# Reshaping a minibinder against a BlaI/MecI/CopY family regulator

The starting design is a helical minibinder of 66 residues, and its target is a BlaI/MecI/CopY family transcriptional regulator from Blautia.

Target sequence: MDILKGKRYDVMNVLWEEGKPLSAFEINEIAPELKMPTVRRCLELLLKEKLIEVAGTSMNGKVYARNYRPLLSRETYLKNNAERRKITPVEMMHALLETEGITEADLNELQTLLDHKRAELRSR

Starting binder: SPPLSLRGKIELFLEVMEREFGPAFVRAIRARARSEGITLEEAMIEEFDEEDVEALERMLRRLRGE

A model of the two together, with the target as the first chain:
Amino acid sequence: MDILKGKRYDVMNVLWEEGKPLSAFEINEIAPELKMPTVRRCLELLLKEKLIEVAGTSMNGKVYARNYRPLLSRETYLKNNAERRKITPVEMMHALLETEGITEADLNELQTLLDHKRAELRSR
Amino acid sequence: SPPLSLRGKIELFLEVMEREFGPAFVRAIRARARSEGITLEEAMIEEFDEEDVEALERMLRRLRGE
């Protein structure tokens, strides 16, 4: 799931730059590096998150296909992602360690690593 | 089940980090561990900047109960 984060952004870029509703086939045609299984999965996830919507259908060869358009501007999308990343790596570590339990030995080991890093920073 | 070792906890943290922030930070940590022949926890601390170090110190103080 997380491996598609950059690919979802790439799909959004195609939609924003073309300025009209596109089918999965058209997205792949414009950006061939985005393979069809990836495009379909990204569109499914983007629909679920309400970041795109179905904007109609078109004929693609012998089959009708959904066309998609973005619900958010590039600017708003990037702002929303920045706001979702309010937690720092250390704050996330803290939450995880509280859930998993931390021993006195763990604390001593982390303190030793911290002391070495602080000494390194001071000697610069 | 028994508590994870610190190494096990760091491995879990790195998996969560990769999921939440993408792979770049975790890849840098693992590459440093390999190239320098040090532990993952040592490599992780080496990738921390000064703000991360200060945050870690505050975290340790809180976990010890001040």

Binder helix 1 lays Leu12, Phe13, Val16 and Met17 along the target's Pro89 to Leu96 stretch, while its Lys9 pairs with target Asp106. Helix 3 rests against target Met93, Leu113 and Lys117. Helix 4 covers target Val90, His94, Leu107 and Leu114 and forms salt bridges with Glu104 and Arg118.

All structures and changes in binding here are computed, not measured. Each variant carries one or two swaps in the binder and is compared with the parent sequence, the best design up to that point.

## R19Y and E20Q

Does the R19Y/E20Q variant show enhanced affinity over the parent sequence?

Prediction: No, comparable. Position 19 in binder helix 1 has no lasting target contact as either Arg or Tyr. Gln20 lies against target Met92 as Glu20 did, suggesting that this contact needs no charge. Binder Phe21 loses touch with target Arg85, and the parent stays.

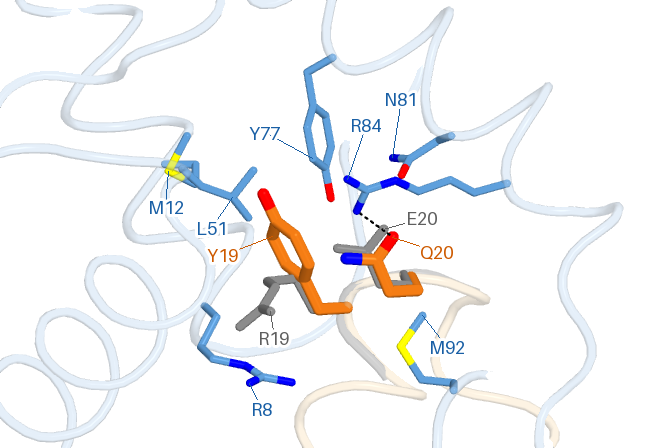
R19Y and E20Q near target Met92, Asn81 and Arg84, with old side chains gray (overlaid on the new pose), new ones orange and target residues blue. Here and below, any dashes link polar atoms that lie close in one sampled model; only those that persist from model to model count as bonds in the text.

## E41D and E42M

Pick the word for binding with E41D and E42M: stronger or weaker?

Prediction: Neither; about equal. Both helix 3 positions still touch target Leu113, and Asp41, like Glu41, leaves a negative charge beside target Glu109. The binder shifts, shedding some helix 1 contacts with target Pro89 and Met92. Neither swap is kept.

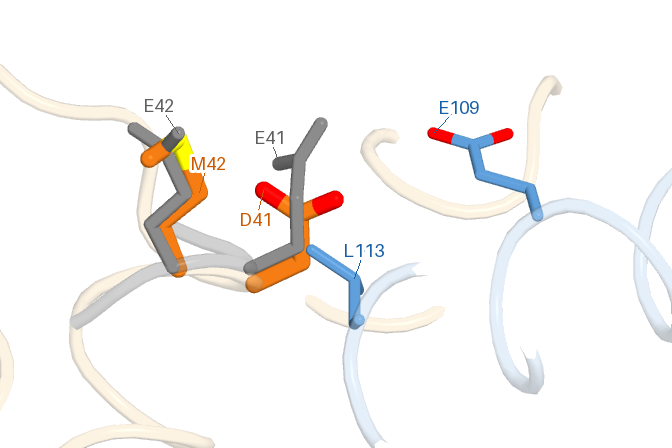
E41D and E42M beside target Glu109 and Leu113, with the old binder overlaid on the new pose.

## L6I and E46P

Weaker or stronger: the binder with L6I and E46P?

Prediction: Weaker. In the parent, Leu6 nestles against target Asp106, Glu109 and Leu110, while Glu46 holds target Lys117 through a salt bridge and a backbone hydrogen bond. The variant has no reliable placement. Proline removes the charge and may distort helix 3, although Ile6 could also contribute.

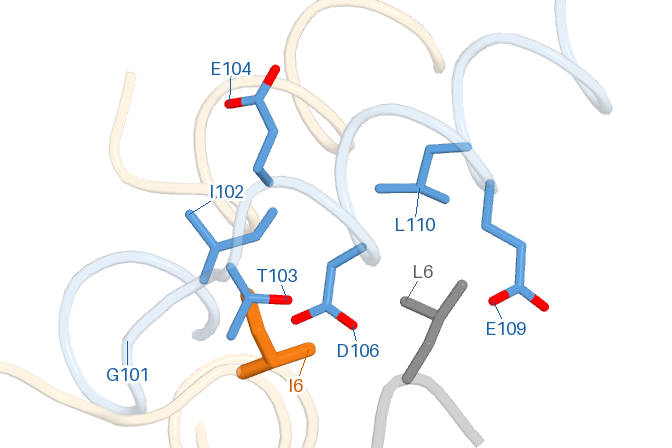
L6I laid onto the parent's pose, near target Asp106, Glu109 and Leu110.

## E20G and I45E

Do E20G and I45E make the binder stick better to the target?

Prediction: No, binding worsens. The parent's Glu20 touches target Met92, and its Ile45 lies against target Leu113 and Lys117. The variant cannot be positioned with confidence. A carboxylate probably suits the greasy patch at 45 poorly, and glycine may loosen helix 1.

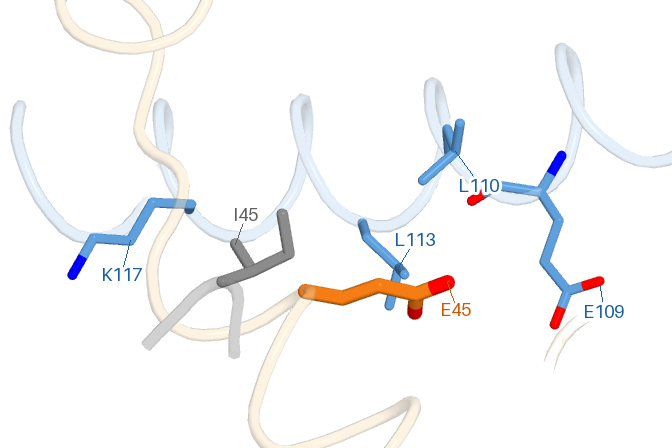
I45E laid onto the parent's pose, near target Leu110, Leu113 and Lys117.

## F48W and D52R

Does the F48W/D52R variant bind less well than the parent sequence?

Prediction: No, just as well. In the binder's loop, Trp48 keeps the contact with target Val90 and the backbone hydrogen bond to Lys117, and also reaches Met93. Position 52 in helix 4 only grazes the target as Asp or Arg. The larger ring appears to fit without paying off, so the parent stays.

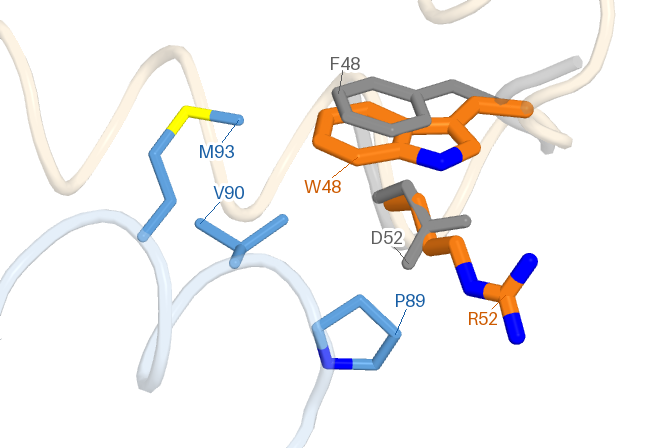
F48W and D52R beside target Pro89, Val90 and Met93.

## M59A

Does M59A enhance affinity over the parent sequence?

Prediction: Yes, enhanced. Met59 in helix 4 presses on target His94, whereas Ala59 merely brushes His94 and Leu97. The binder repositions: its Phe13 gains target Ala95, Phe25 gains Ile87 and Met44 gains Met92, while Lys9 and Leu12 give up contacts. Removing bulk plausibly lets it settle more comfortably. M59A joins the parent sequence.

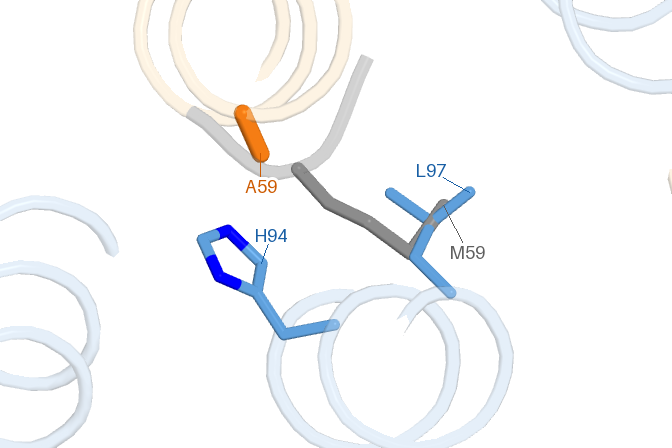
M59A beside target His94 and Leu97, with the old binder overlaid on the new pose.

## F25E and A55S

Which word fits binding with F25E and A55S: stronger or weaker?

Prediction: Stronger, by a wide margin. Ala55 in helix 4 hardly reaches target His94, but Ser55 hydrogen bonds to it. In helix 2, Glu25 keeps Phe25's contact with target Met92 and loses Ile87. A small hydroxyl partnering the histidine is an appealing explanation, though neither swap is tested alone. Both are carried forward.

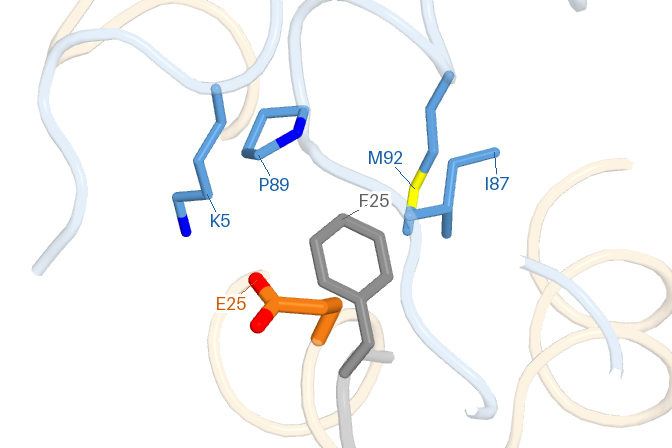
F25E near target Ile87, Pro89 and Met92, with the old binder overlaid on the new pose.

## E51D and D52W

Weaker or stronger: the binder with E51D and D52W?

Prediction: Much weaker. The parent's Glu51, early in helix 4, forms a salt bridge with target Lys7, touches Glu33 and hydrogen bonds to the Lys35 backbone. Its Asp52 rests on target Val90. No dependable pose emerges for the variant. Asp51 may be too short to reach its partners, or Trp52 may crowd the interface.

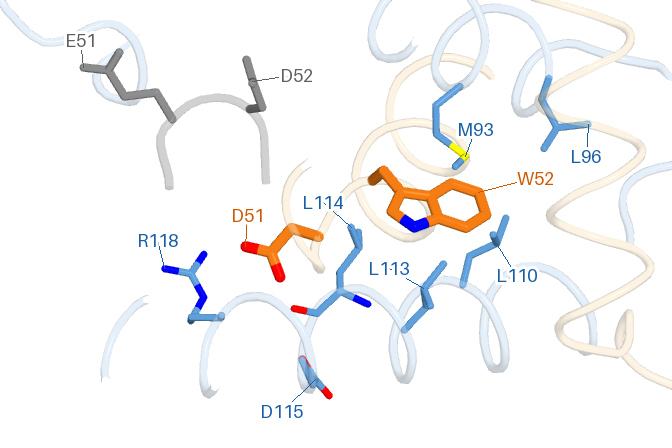
E51D and D52W laid onto the parent's pose, with target Met93, Leu114 and Arg118 among the residues shown.

## E15D

Does E15D help the binder hold the target?

Prediction: No, binding stays roughly where it was. Neither acid at this helix 1 position makes a persistent target contact, so its length probably matters little. Binder Phe21 picks up target Lys79 and Arg58 picks up Ala31, but the parent stays.

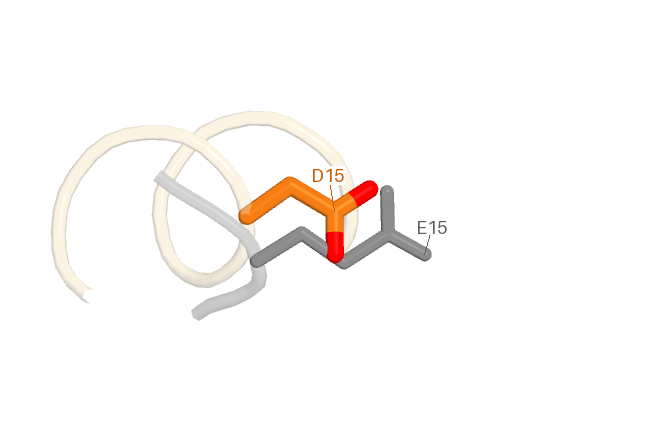
E15D, with no target residue close enough to draw.

## I10F and L56M

Does the I10F/L56M variant bind less well than the parent sequence?

Prediction: Yes, less well. Phe10 in helix 1 adds target Leu110 to Ile10's contact with Leu96. Met56 in helix 4 retains Leu56's contacts with target Met93 and Leu114 but drops His94. The binder shifts, and its Lys9 and Leu60 lose packing against target Asp106 and Leu107, respectively. This hydrophobic surface seems sensitive to side-chain shape.

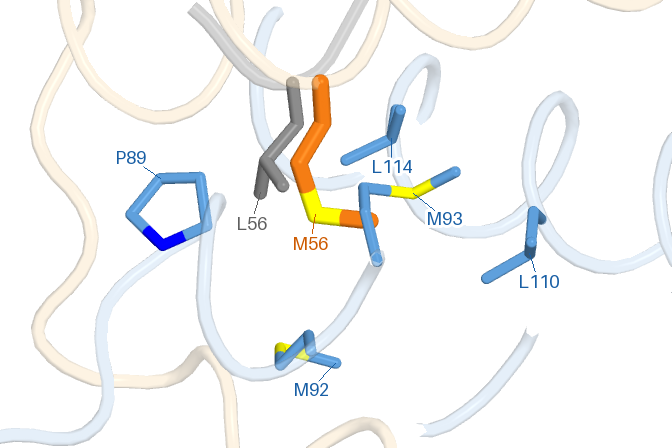
L56M near target Met93, Leu110 and Leu114, with the old binder overlaid on the new pose.

## F21L and E51Y

Do F21L and E51Y enhance affinity over the parent sequence?

Prediction: No, it is greatly diminished. The parent's Phe21 in helix 1 covers target Ala82 and Ile87, and its Glu51 pairs with target Lys7. The variant's placement is uncertain. Leucine offers less surface and tyrosine cannot form the salt bridge, so either could be responsible.

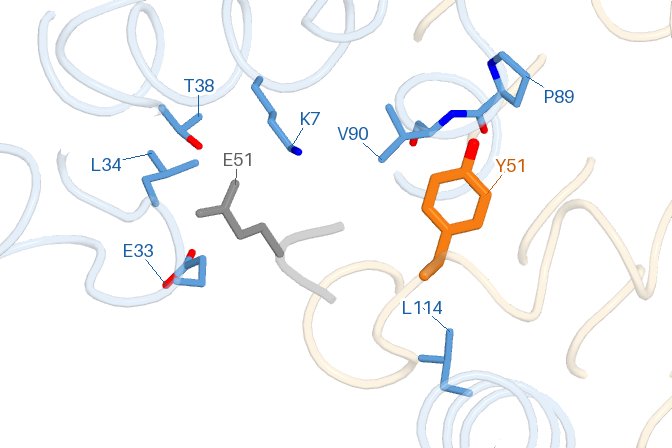
E51Y laid onto the parent's pose, near target Lys7, Glu33 and Val90.

## L6I and K9Q

Pick the word for binding with L6I and K9Q: stronger or weaker?

Prediction: Weaker. In helix 1, Ile6 touches the same target residues as Leu6. Gln9 preserves the hydrogen bond to the target's Gly101 backbone but loses Lys9's packing and its salt bridge with Asp106. The missing charge is a likely cause, yet both variants containing L6I fare worse, so that swap remains suspect.

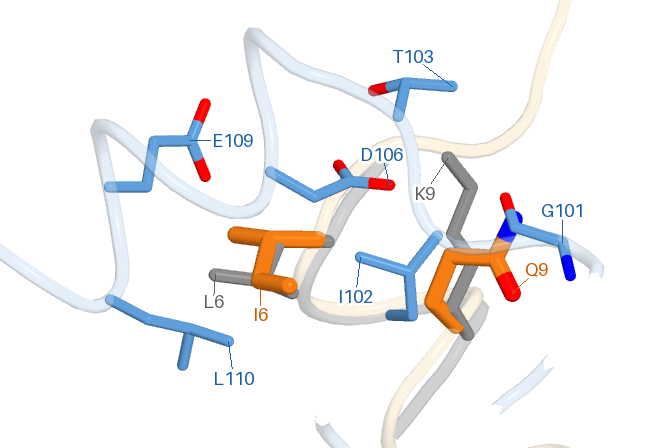
L6I and K9Q beside target Gly101, Asp106, Glu109 and Leu110.

## I45M and E57Q

Weaker or stronger: the binder with I45M and E57Q?

Prediction: Neither. Met45 stays on target Met93 and Leu113, exchanging Lys117 for Leu114. In helix 4, Gln57 replaces Glu57's salt bridge to target Arg118 and its repulsion from Asp115 with hydrogen bonds to both. Those effects may cancel, and the parent stays.

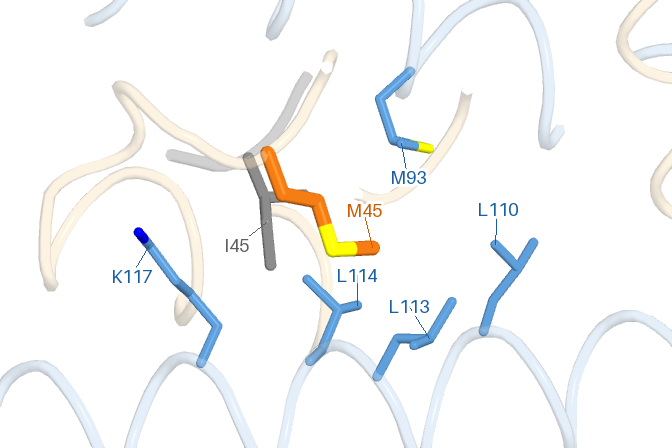
I45M among target Met93, Leu113, Leu114 and Lys117.

## E47D and D52P

Do E47D and D52P make the binder stick better?

Prediction: Yes, binding improves. In the loop, Asp47 skims target Lys117, where Glu47 had no consistent contact. Pro52 sits on target Val90 as Asp52 did. These contacts hardly explain the gain; proline may steady the first turn of helix 4 or better suit its nonpolar neighbor. Both swaps enter the parent sequence.

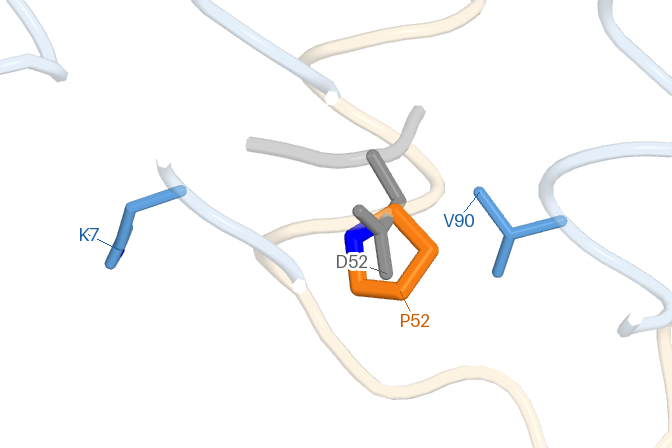
D52P near target Lys7 and Val90.

## P3R and E51K

Does the P3R/E51K variant bind less well than the parent sequence?

Prediction: Yes, far less well. The parent's Pro3, in the opening loop, has no regular target contact, whereas Glu51 pairs with target Lys7. The variant finds no convincing pose. Lys51 would turn that attraction into repulsion, making it the likelier cause.

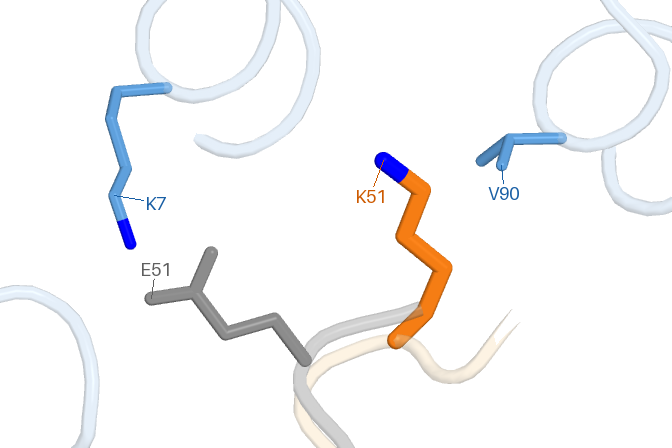
E51K laid onto the parent's pose, near target Lys7 and Val90.

## S55D and R58F

Do S55D and R58F enhance affinity over the parent sequence?

Prediction: No, it is sharply diminished. In the parent's helix 4, Ser55 hydrogen bonds to target His94, and Arg58 touches Ala31 and pairs with Glu33. The variant's position cannot be trusted. Adding an acid while removing a base probably sits badly with this acidic part of the target.

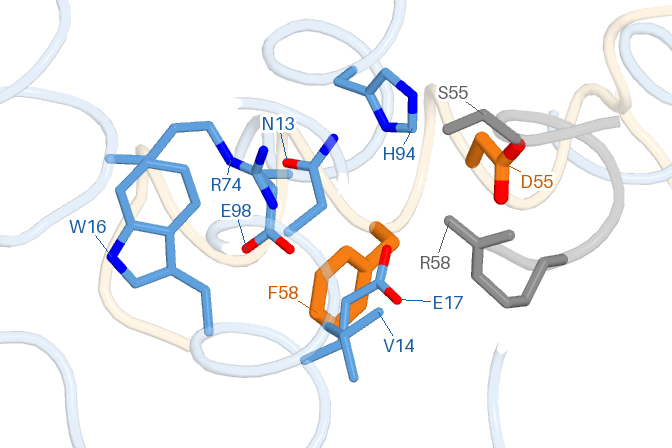
S55D and R58F laid onto the parent's pose, near target Val14, Glu17, His94 and Glu98.

## F13Q and E42L

Which word fits binding with F13Q and E42L: stronger or weaker?

Prediction: Weaker, by a large amount. The parent's Phe13 spreads over target Met92, Ala95 and Leu96, and its Glu42 touches target Leu113. Neither replacement holds a contact, and the binder shifts. Since position 42 accepted methionine earlier, losing the aromatic ring is the more probable cause.

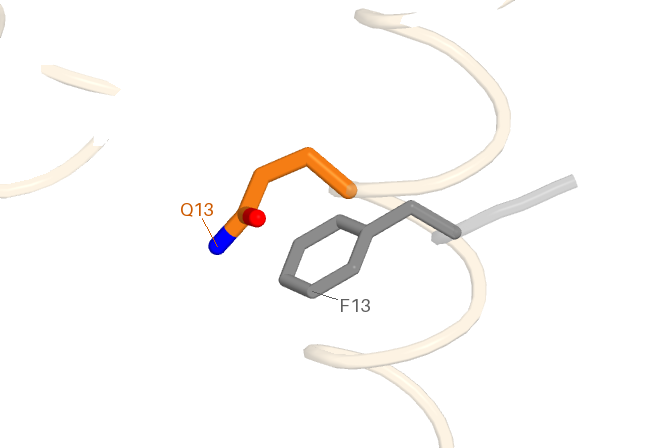
F13Q, with the old binder overlaid on the new pose and no target residue close enough to draw.

## The resulting design

The best design carries F25E, E47D, D52P, A55S and M59A. It is predicted to bind far better than the start, with a confidently modelled interface.

Final binder: SPPLSLRGKIELFLEVMEREFGPAEVRAIRARARSEGITLEEAMIEDFDEEPVESLERALRRLRGE

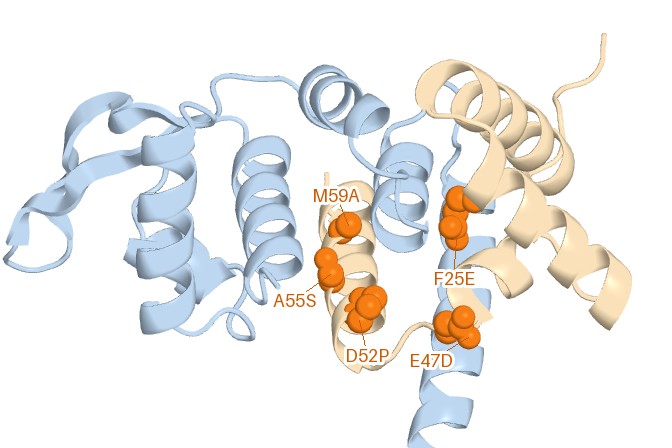
The final complex, with the target pale blue, the binder pale orange and the changed side chains as orange spheres.

## What this target wants

The predictions favor a hydrophobic center. Binder Phe13 and Ile10 cover target Leu96, Phe21 covers Ala82 and Ile87, and Ile45, Phe48 and Leu56 gather around Met93. Met45 and Trp48 appear tolerable. Near target His94, the favored residues are small: alanine at binder position 59, the only gain traced to a single swap, and a hydrogen-bonding serine at 55. Pro52 with Asp47 is favored around the start of helix 4.

At the rim, the predictions favor matched charges: binder Lys9 with target Asp106, Glu51 with Lys7, and Arg58 with Glu33. Binder Arg62 and Arg64 add modelled salt bridges to target Glu18 and Glu104, though neither is varied here.

The predictions argue against replacing binder Glu51, since all three variants that do so fare far worse. They also disfavor polar residues at 13 or 45, proline at 46, an acid at 55, and reshaping Leu6, Ile10 or Leu56. Each of these cautions comes from paired swaps, so blame on any one position remains an inference.